Mutating a minibinder against a copper amine oxidase from Xanthomonadaceae

Target sequence: MVVHKTPTCGCCGLWVDHVREAGFPVEVHDMDDLGPVKQRLGIPYGKGSCHTAEVDGYAIEGHVPAQDIKRLLAERPDARGLVLPGMPMGSPGMEMPDGRSQPYTVELVRPDGSTEAFASH

Starting binder: GPPYEYERLAREFAERTMEEFGISEEEVLREYLERMFASVRSPEDFENFLKSFREMMEFIREEKRRRNQ

In silico complex, binder last:
């Protein structure tokens, strides 16, 4: 897995720890501007987050739980990848000490850039 | 504008919105907010931040309402 993030993004690093613990080898690429990477991977406008990853030809945008990445790789749909827009409280790398978690939905990005629900948390 | 301008705008928006919602830094944790601000470096990042922050404020307000009832 390749993960693109800014050098100072702390929550991105915590997400990298999460996916490494789930068994994904990770190579980290620090950069100041993720825009070109998001454009190359076809991340839909308004669906972006603080880091952008790629694995087995799929884009993984944002704080996507490792279990959803594993499901994606098991199913291997005809898609660009997964997005979790923003930084939902309680998502991997955004955990609160008190365990609070807001509801969030991981979305599948179709080849045309439209999205559909993939997993609700 | 330059990348640091969007981070500053995100911080200002968050501070005003928390005041309006009656939500304190303790309720959101300052470190969590600083992580969000540090990721806002473009107009697209700012738009994403606005949506994410509104959702978080609504969640916290609803949580407070349930706790008080």
């Amino acid at each position: 897995m390749v993960v693109h993030k800014t050098p100072t993004c702390g929550c991105c690093g915590l997400w990298v720890d999460h996916v490494r613990e789930a068994g994904f080898p990770v190579e980290v690429h620090d950069m100041d501007d993720l825009g070109p990477v998001k454009q190359r991977l076809g991340i839909p406008y308004g669906k972006g987050s603080c880091h952008t990853a790629e694995v087995d030809g799929y884009a993984i945008e944002g704080h996507v739980p490792a279990q959803d990445i594993k499901r994606l790789l098991a199913e291997r749909p005809d898609a660009r990848g997964l997005v979790l827009p923003g930084m939902p409280m309680g998502s991997p790398g955004m955990e609160m000490p008190d365990g609070r978690s807001q509801p969030y939905t991981v979305e599948l990005v179709r080849p045309d850039g439209s999205t559909e629900a993939f997993a609700s948390h | 504008g330059p990348p640091y301008e969007y981070e500053r705008l995100a911080r200002e928006f968050a501070e005003r919105t928390m005041e309006e919602f009656g939500i304190s830094e303790e309720e959101v944790l300052r470190e969590y907010l600083e992580r969000m601000f540090a990721s806002v470096r473009s107009p697209e990042d700012f738009e994403n931040f606005l949506k994410s922050f509104r959702e978080m404020m609504e969640f916290i307000r609803e949580e407070k309402r349930r706790r008080n009832q």

Every structure and every change in binding here is a prediction, not a measurement.

1. Q: Would you expect F59Y to help this binder engage the target? A: No, predicted engagement seems unaffected. Either ring, on binder helix 3, rests against target M89, S101, Q102 and P103. Tyrosine adds a hydrogen bond to the S101 backbone without evident benefit, so the starting binder remains the best design so far.

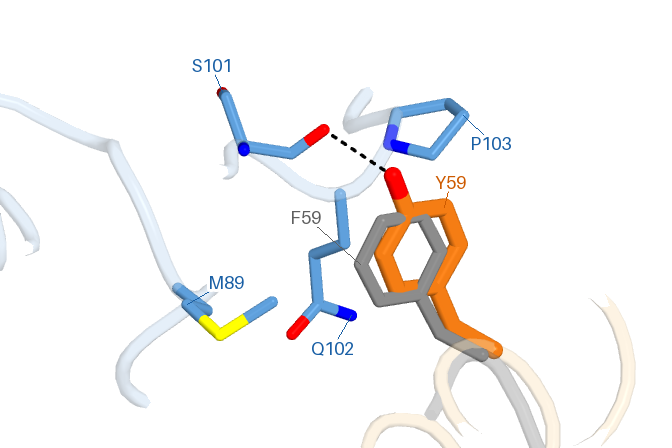
F59Y, with the old side chain in gray, the new one in orange and target M89, S101, Q102 and P103 in blue. Dashes in these pictures mark polar contacts in a single prediction; the text goes by what most predictions agree on, which may be fewer bonds.

2. Q: E55N would impair recognition of the target. True? A: Not true; predicted recognition stays steady. This helix 3 position only grazes target Q102, charged or not. Elsewhere, binder R41 gains a hydrogen bond to target T8, while binder Y32 loses its bond to the target M89 backbone and binder E47 stops packing against target Y45. The mutation is not kept.

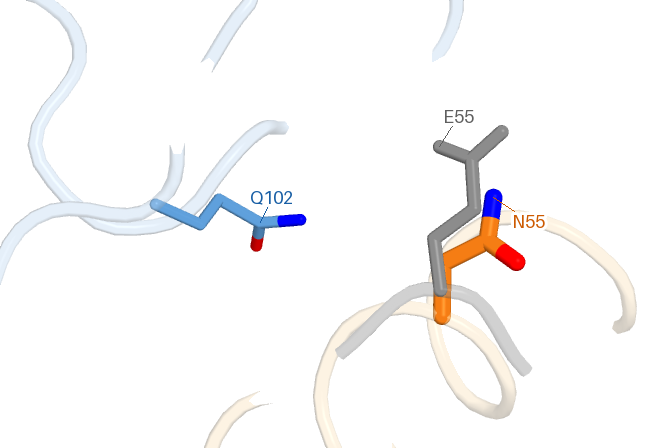
E55N beside target Q102.

3. Q: Does E55D cost us anything in binding? A: No cost; modelled binding holds. The shorter acid also just brushes target Q102, suggesting that position 55 contributes little. Binder E63 comes away from target R100 without apparent harm. E55 stays.

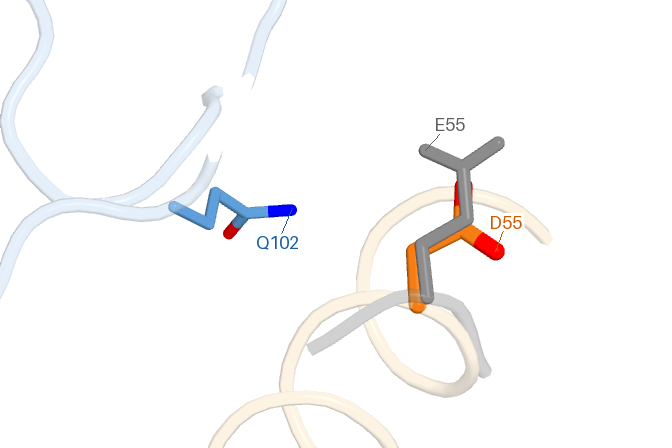
E55D beside target Q102.

4. Q: Is the binder worse after K51R than the best design so far? A: No, it is predicted to bind about the same. On helix 3, lysine hardly reaches target G46, whereas arginine hydrogen-bonds to its backbone. Binder Y32 loses its bond to the target M89 backbone, perhaps offsetting that gain. K51 stays.

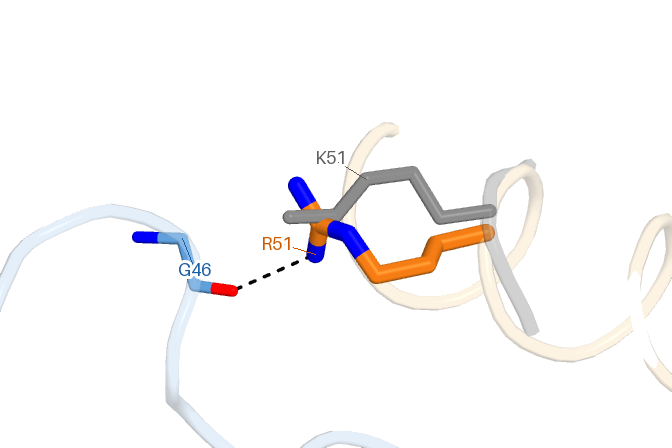
K51R beside target G46.

5. Q: Is the R41Y+S52N variant expected to keep, gain or lose binding? A: It is likely to lose binding. Beforehand, binder loop residue R41 lightly touches target T6, T8 and D32, and S52 on helix 3 skims target G86 and M87. The variant cannot be placed reliably on the target, so contacts do not explain the loss or single out either mutation. Both are dropped.

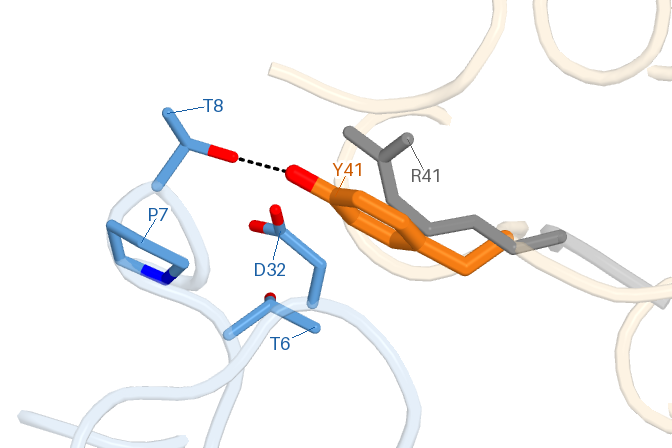
R41Y with target T6, P7, T8 and D32.

6. Q: If the best design so far acquires E27Q, which way would binding move? A: Probably nowhere; the prediction stays flat. The backbone of E27, on binder helix 2, hydrogen-bonds to target R100, while glutamine makes no lasting contact. Binder E63 also leaves R100, so both contacts look dispensable. E27 stays.

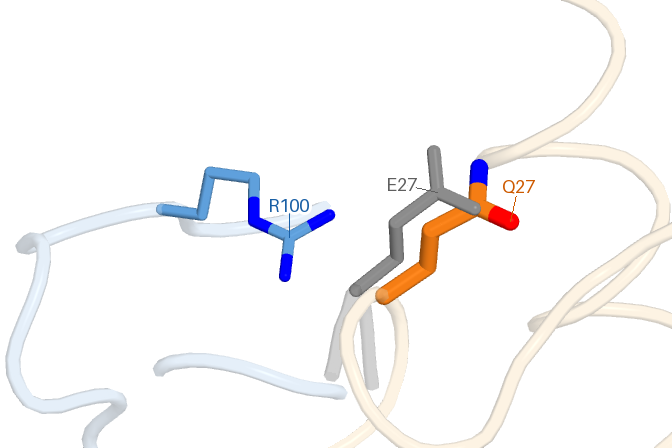
E27Q beside target R100.

7. Q: Would you expect V28S+Y32I to help the binder engage the target? A: Yes, it is predicted to help. On helix 2, V28 scarcely meets target M96 and R100, but serine nestles against target P97 and D98 and hydrogen-bonds to D98 and R100. Isoleucine keeps the tyrosine's packing with target M94 and M96, giving up packing with M89 and bonds to the M87 and M89 backbones. Binder E26 gains a salt bridge to target R100, though near the like charge of D98, and binder R35 reaches target L14. A small polar group plausibly suits this charged stretch of loop, and an aliphatic one the methionines, but their effects cannot be separated. Both are carried forward.

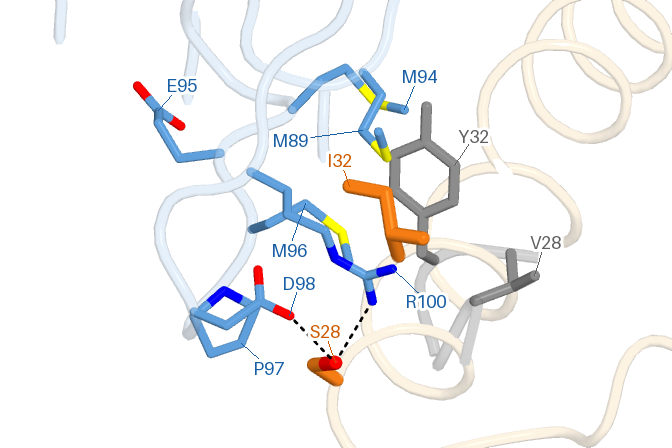
V28S+Y32I with target M89, M94, E95, M96, P97, D98 and R100.

8. Q: R35N+S39F would impair recognition of the target. True? A: True, predicted recognition is impaired. On helix 2, R35 lies against target C11 and L14 and hydrogen-bonds to the E95 backbone, while binder S39 sits against target C50. Asparagine may be too short, or phenylalanine too bulky, but the variant's placement is too uncertain to tell. Neither is kept.

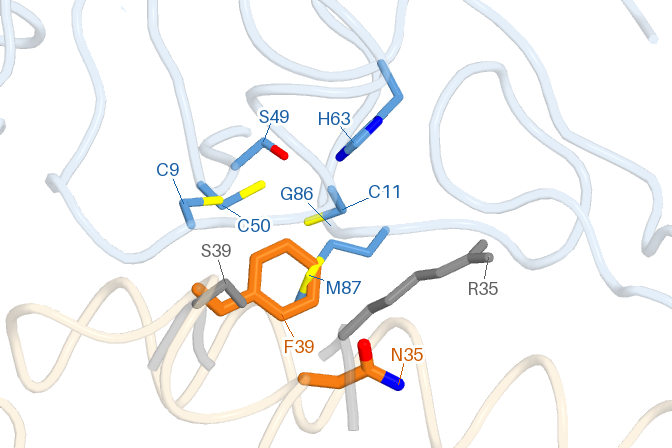
R35N+S39F laid onto the earlier design's pose, with target C9, C11, S49, C50, H63, G86 and M87.

9. Q: Does S28F+S52N cost us anything in binding? A: Yes, modelled binding drops. Phenylalanine at 28 meets target M89 in place of the serine's contacts with P97, D98 and R100. Asparagine at 52 lies against target G86, losing the serine's packing and hydrogen bond with M87. The salt bridge from binder E26 also goes. Either larger side chain could be shifting the binder, and both serines stay.

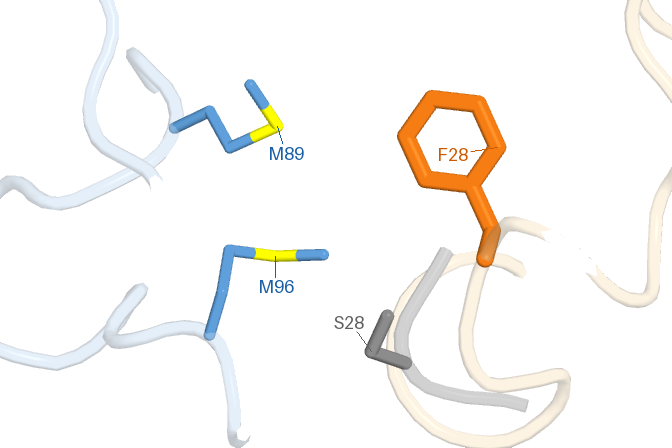
S28F with target M89 and M96, the old binder laid onto the new pose.

10. Q: Is the binder worse after R35I+E47I than the best design so far? A: Yes, it is predicted to bind worse. Isoleucine side chains cannot replace the hydrogen bonds from binder R35 to the target E95 backbone or from E47, on helix 3, to target Y45. That is a possible cause, though the variant has no dependable pose to confirm it. Both mutations are discarded.

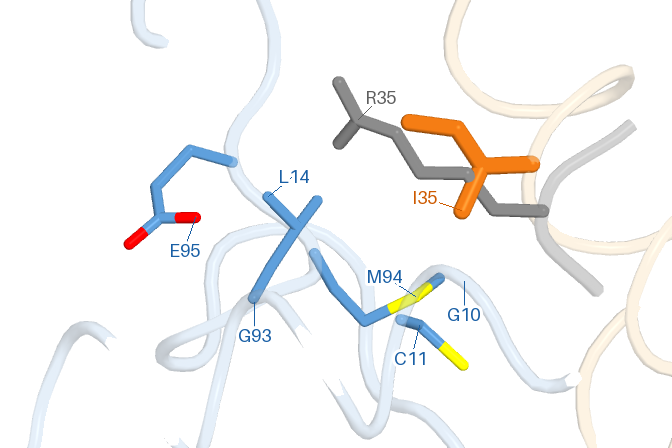
R35I with target G10, C11, L14, G93, M94 and E95.

11. Q: Is the E44Q variant expected to keep, gain or lose binding? A: It is likely to keep it. Acid and amide alike lean from helix 3 onto target K38, so the negative charge seems unnecessary despite the neighbouring lysine. Binder S52 adds contact with target G86, but the variant is not adopted.

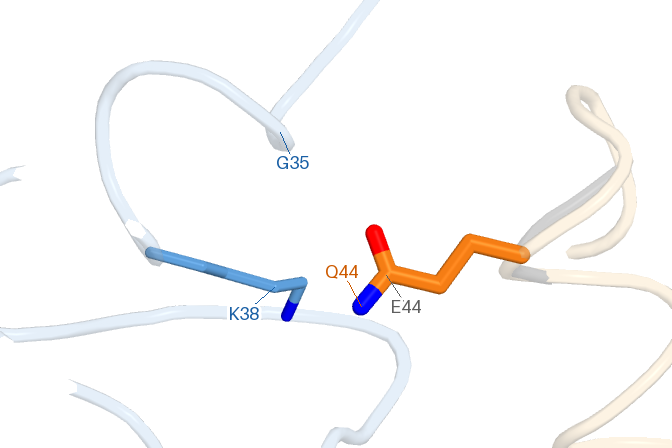
E44Q with target G35 and K38.

12. Q: If the best design so far acquires F49I, which way would binding move? A: Downward, by prediction. On helix 3, isoleucine packs against target M87, which phenylalanine only grazes, while binder R35 loses touch with target L14. These contacts do not clearly explain the decline; the ring may support the binder's own fold. F49 stays.

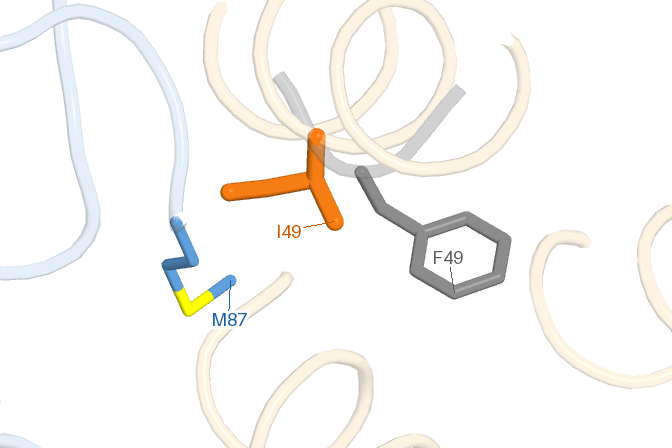
F49I beside target M87.

13. Q: Would you expect A38G to help the binder engage the target? A: Yes, it is predicted to help greatly. The backbone at this helix 2 position already hydrogen-bonds to target T8, and with glycine it also bonds to T6. Nearby, binder R35 gains packing with target G10 and backbone-to-backbone hydrogen bonds with G10 and C11. Removing the methyl group probably lets the main chains draw closer. A38G is carried forward.

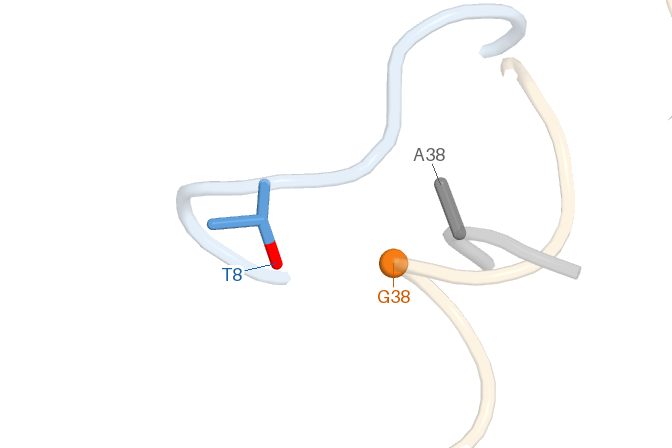
A38G beside target T8.

14. Q: E31F+R41S would impair recognition of the target. True? A: True, predicted recognition is severely impaired. Position 31 on helix 2 touches target P97 with either side chain. Binder R41 by now has a hydrogen bond to target T8 and a salt bridge to target D32, and serine makes neither. Binder R35 also loses its backbone bonds to target G10 and C11. The contacts point toward R41S, though this pair does not isolate it. Neither is kept.

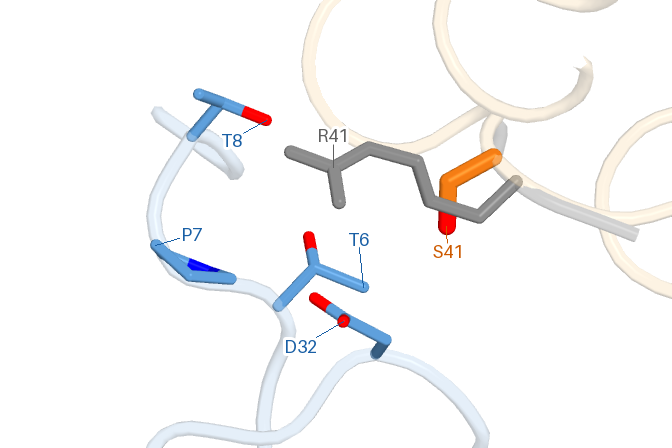
R41S with target T6, P7, T8 and D32.

15. Q: Does P2N+I32Y cost us anything in binding? A: Yes, a great deal of predicted binding is lost. P2 on helix 1 has no stable target contact, whereas binder I32 rests on target M94 and M96. The variant has no trustworthy pose. Tyrosine fits at 32 in the starting binder, so it may clash only in the present arrangement, or P2N may disturb the fold. Both are dropped.

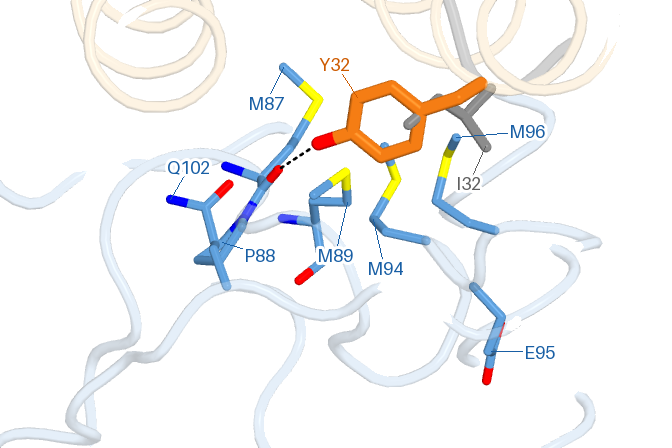
I32Y with target M87, P88, M89, M94, E95, M96 and Q102.

16. Q: Is the binder worse after S52D than the best design so far? A: Yes, it is predicted to bind far worse. Aspartate retains the hydrogen bond to the target M87 backbone but packs against G86 instead of M87, and binder E47 loses its bond to target Y45. As with asparagine earlier, the site may lack room, and burying a charge could add a penalty. S52 stays.

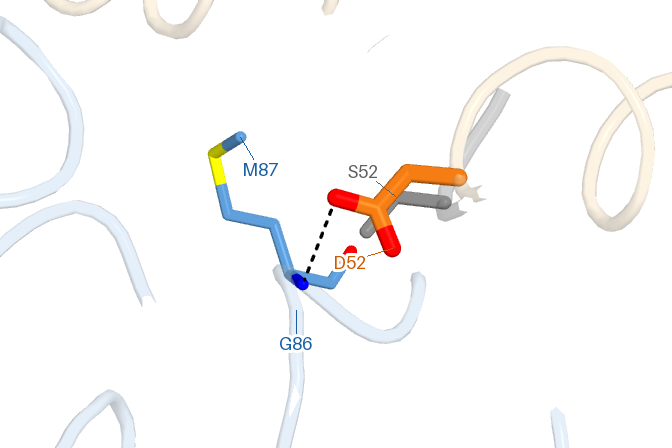
S52D with target G86 and M87.

17. Q: Is the R41N variant expected to keep, gain or lose binding? A: It is likely to lose binding heavily. Asparagine touches and hydrogen-bonds to target T6, but gives up the arginine's links to target T8 and D32. Binder R35 again loses its backbone bonds to target G10 and C11. This lone mutation suggests that the long, positive side chain helps hold the neighbouring helix in place. R41 stays.

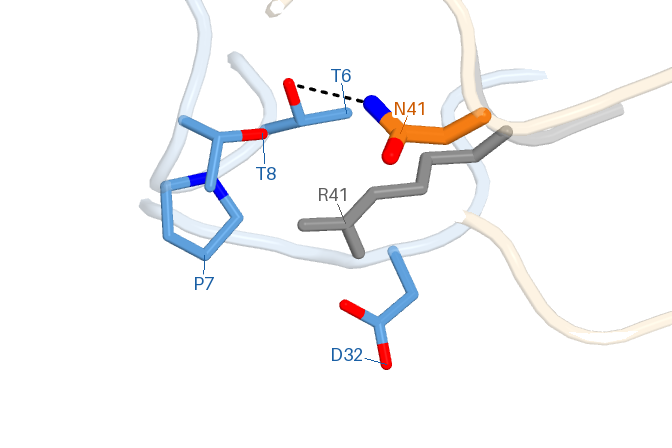
R41N with target T6, P7, T8 and D32.

18. Q: If the best design so far acquires E26Q, which way would binding move? A: Probably nowhere; computed binding stays flat. Neutralizing this binder loop residue removes both its salt bridge to target R100 and its close approach to the like-charged D98. Binder E25 takes over both, which may compensate, although binder S28 loses contact with target P97 and D98. The mutation is not kept.

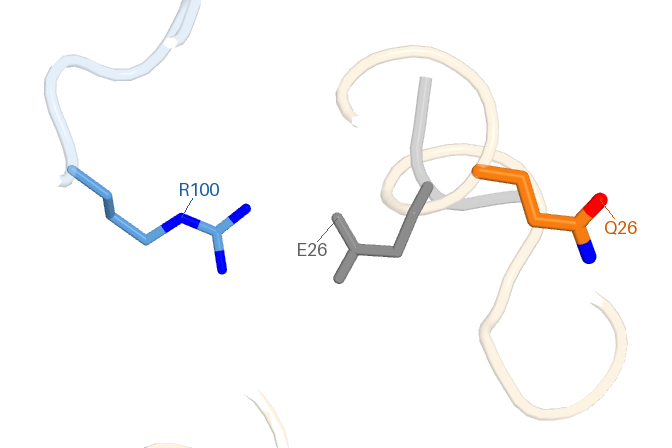
E26Q beside target R100.

19. Q: Would you expect E26D to help the binder engage the target? A: Yes, it is predicted to help. Aspartate keeps the salt bridge to target R100 and remains near D98. Binder F59 regains contact with target P103, while binder E63 loses a salt bridge to target R100. The shorter acid may seat the loop better, but the contacts offer no clear explanation. E26D is carried forward.

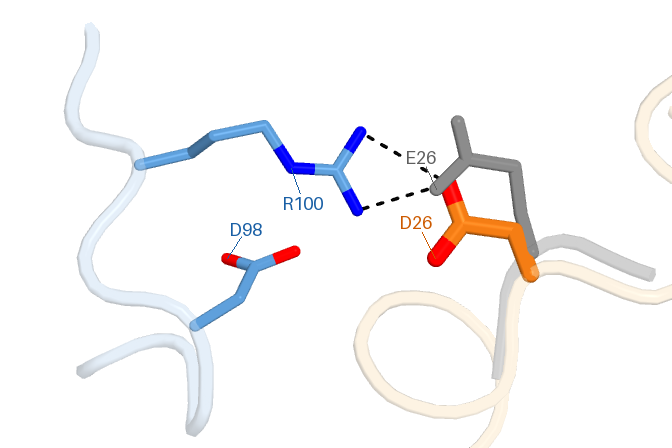
E26D with target D98 and R100.

The best design overall carries E26D+V28S+Y32I+A38G and is predicted to bind far better than the starting binder, with a confidently modelled interface.

Final sequence: GPPYEYERLAREFAERTMEEFGISEDESLREILERMFGSVRSPEDFENFLKSFREMMEFIREEKRRRNQ

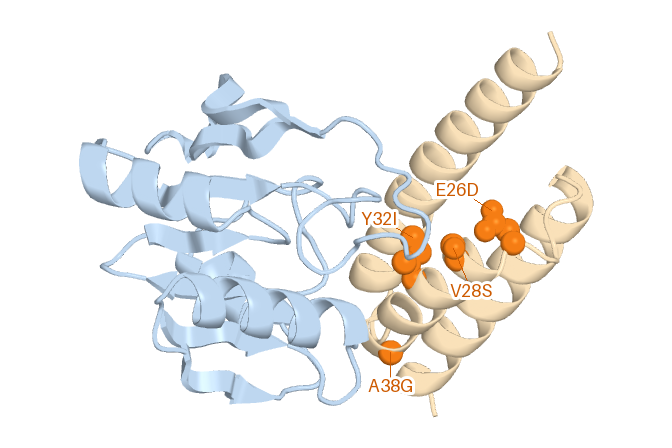
The final complex, with the target in pale blue, the binder in pale orange and side chains that differ from the start as orange spheres.

The predictions favor a binder whose helix 2 comes close to target T6, T8, G10 and C11. Glycine at binder position 38 appears to permit this, with binder R35 pairing backbones with the target and binder R41 reaching target T8 and D32. They also favor hydrophobic side chains, binder I32, M36, M56 and F59, over the target's methionines M87, M89, M94 and M96, along with a small serine at binder position 52 and phenylalanine at 49. Facing target D98 and R100, they favor a short acid at binder position 26 and serine at 28, though the benefit of S28 is seen only together with I32.

The predictions argue against shortening binder R41, putting aspartate at 52 or trading F49 for isoleucine. Replacing R35, or adding bulk at 28, 32 or 39, also looks unfavorable, but that evidence comes from paired mutations. Conservative changes at binder positions 27, 44, 51, 55 and 59 offer no predicted gain, even when they add a hydrogen bond.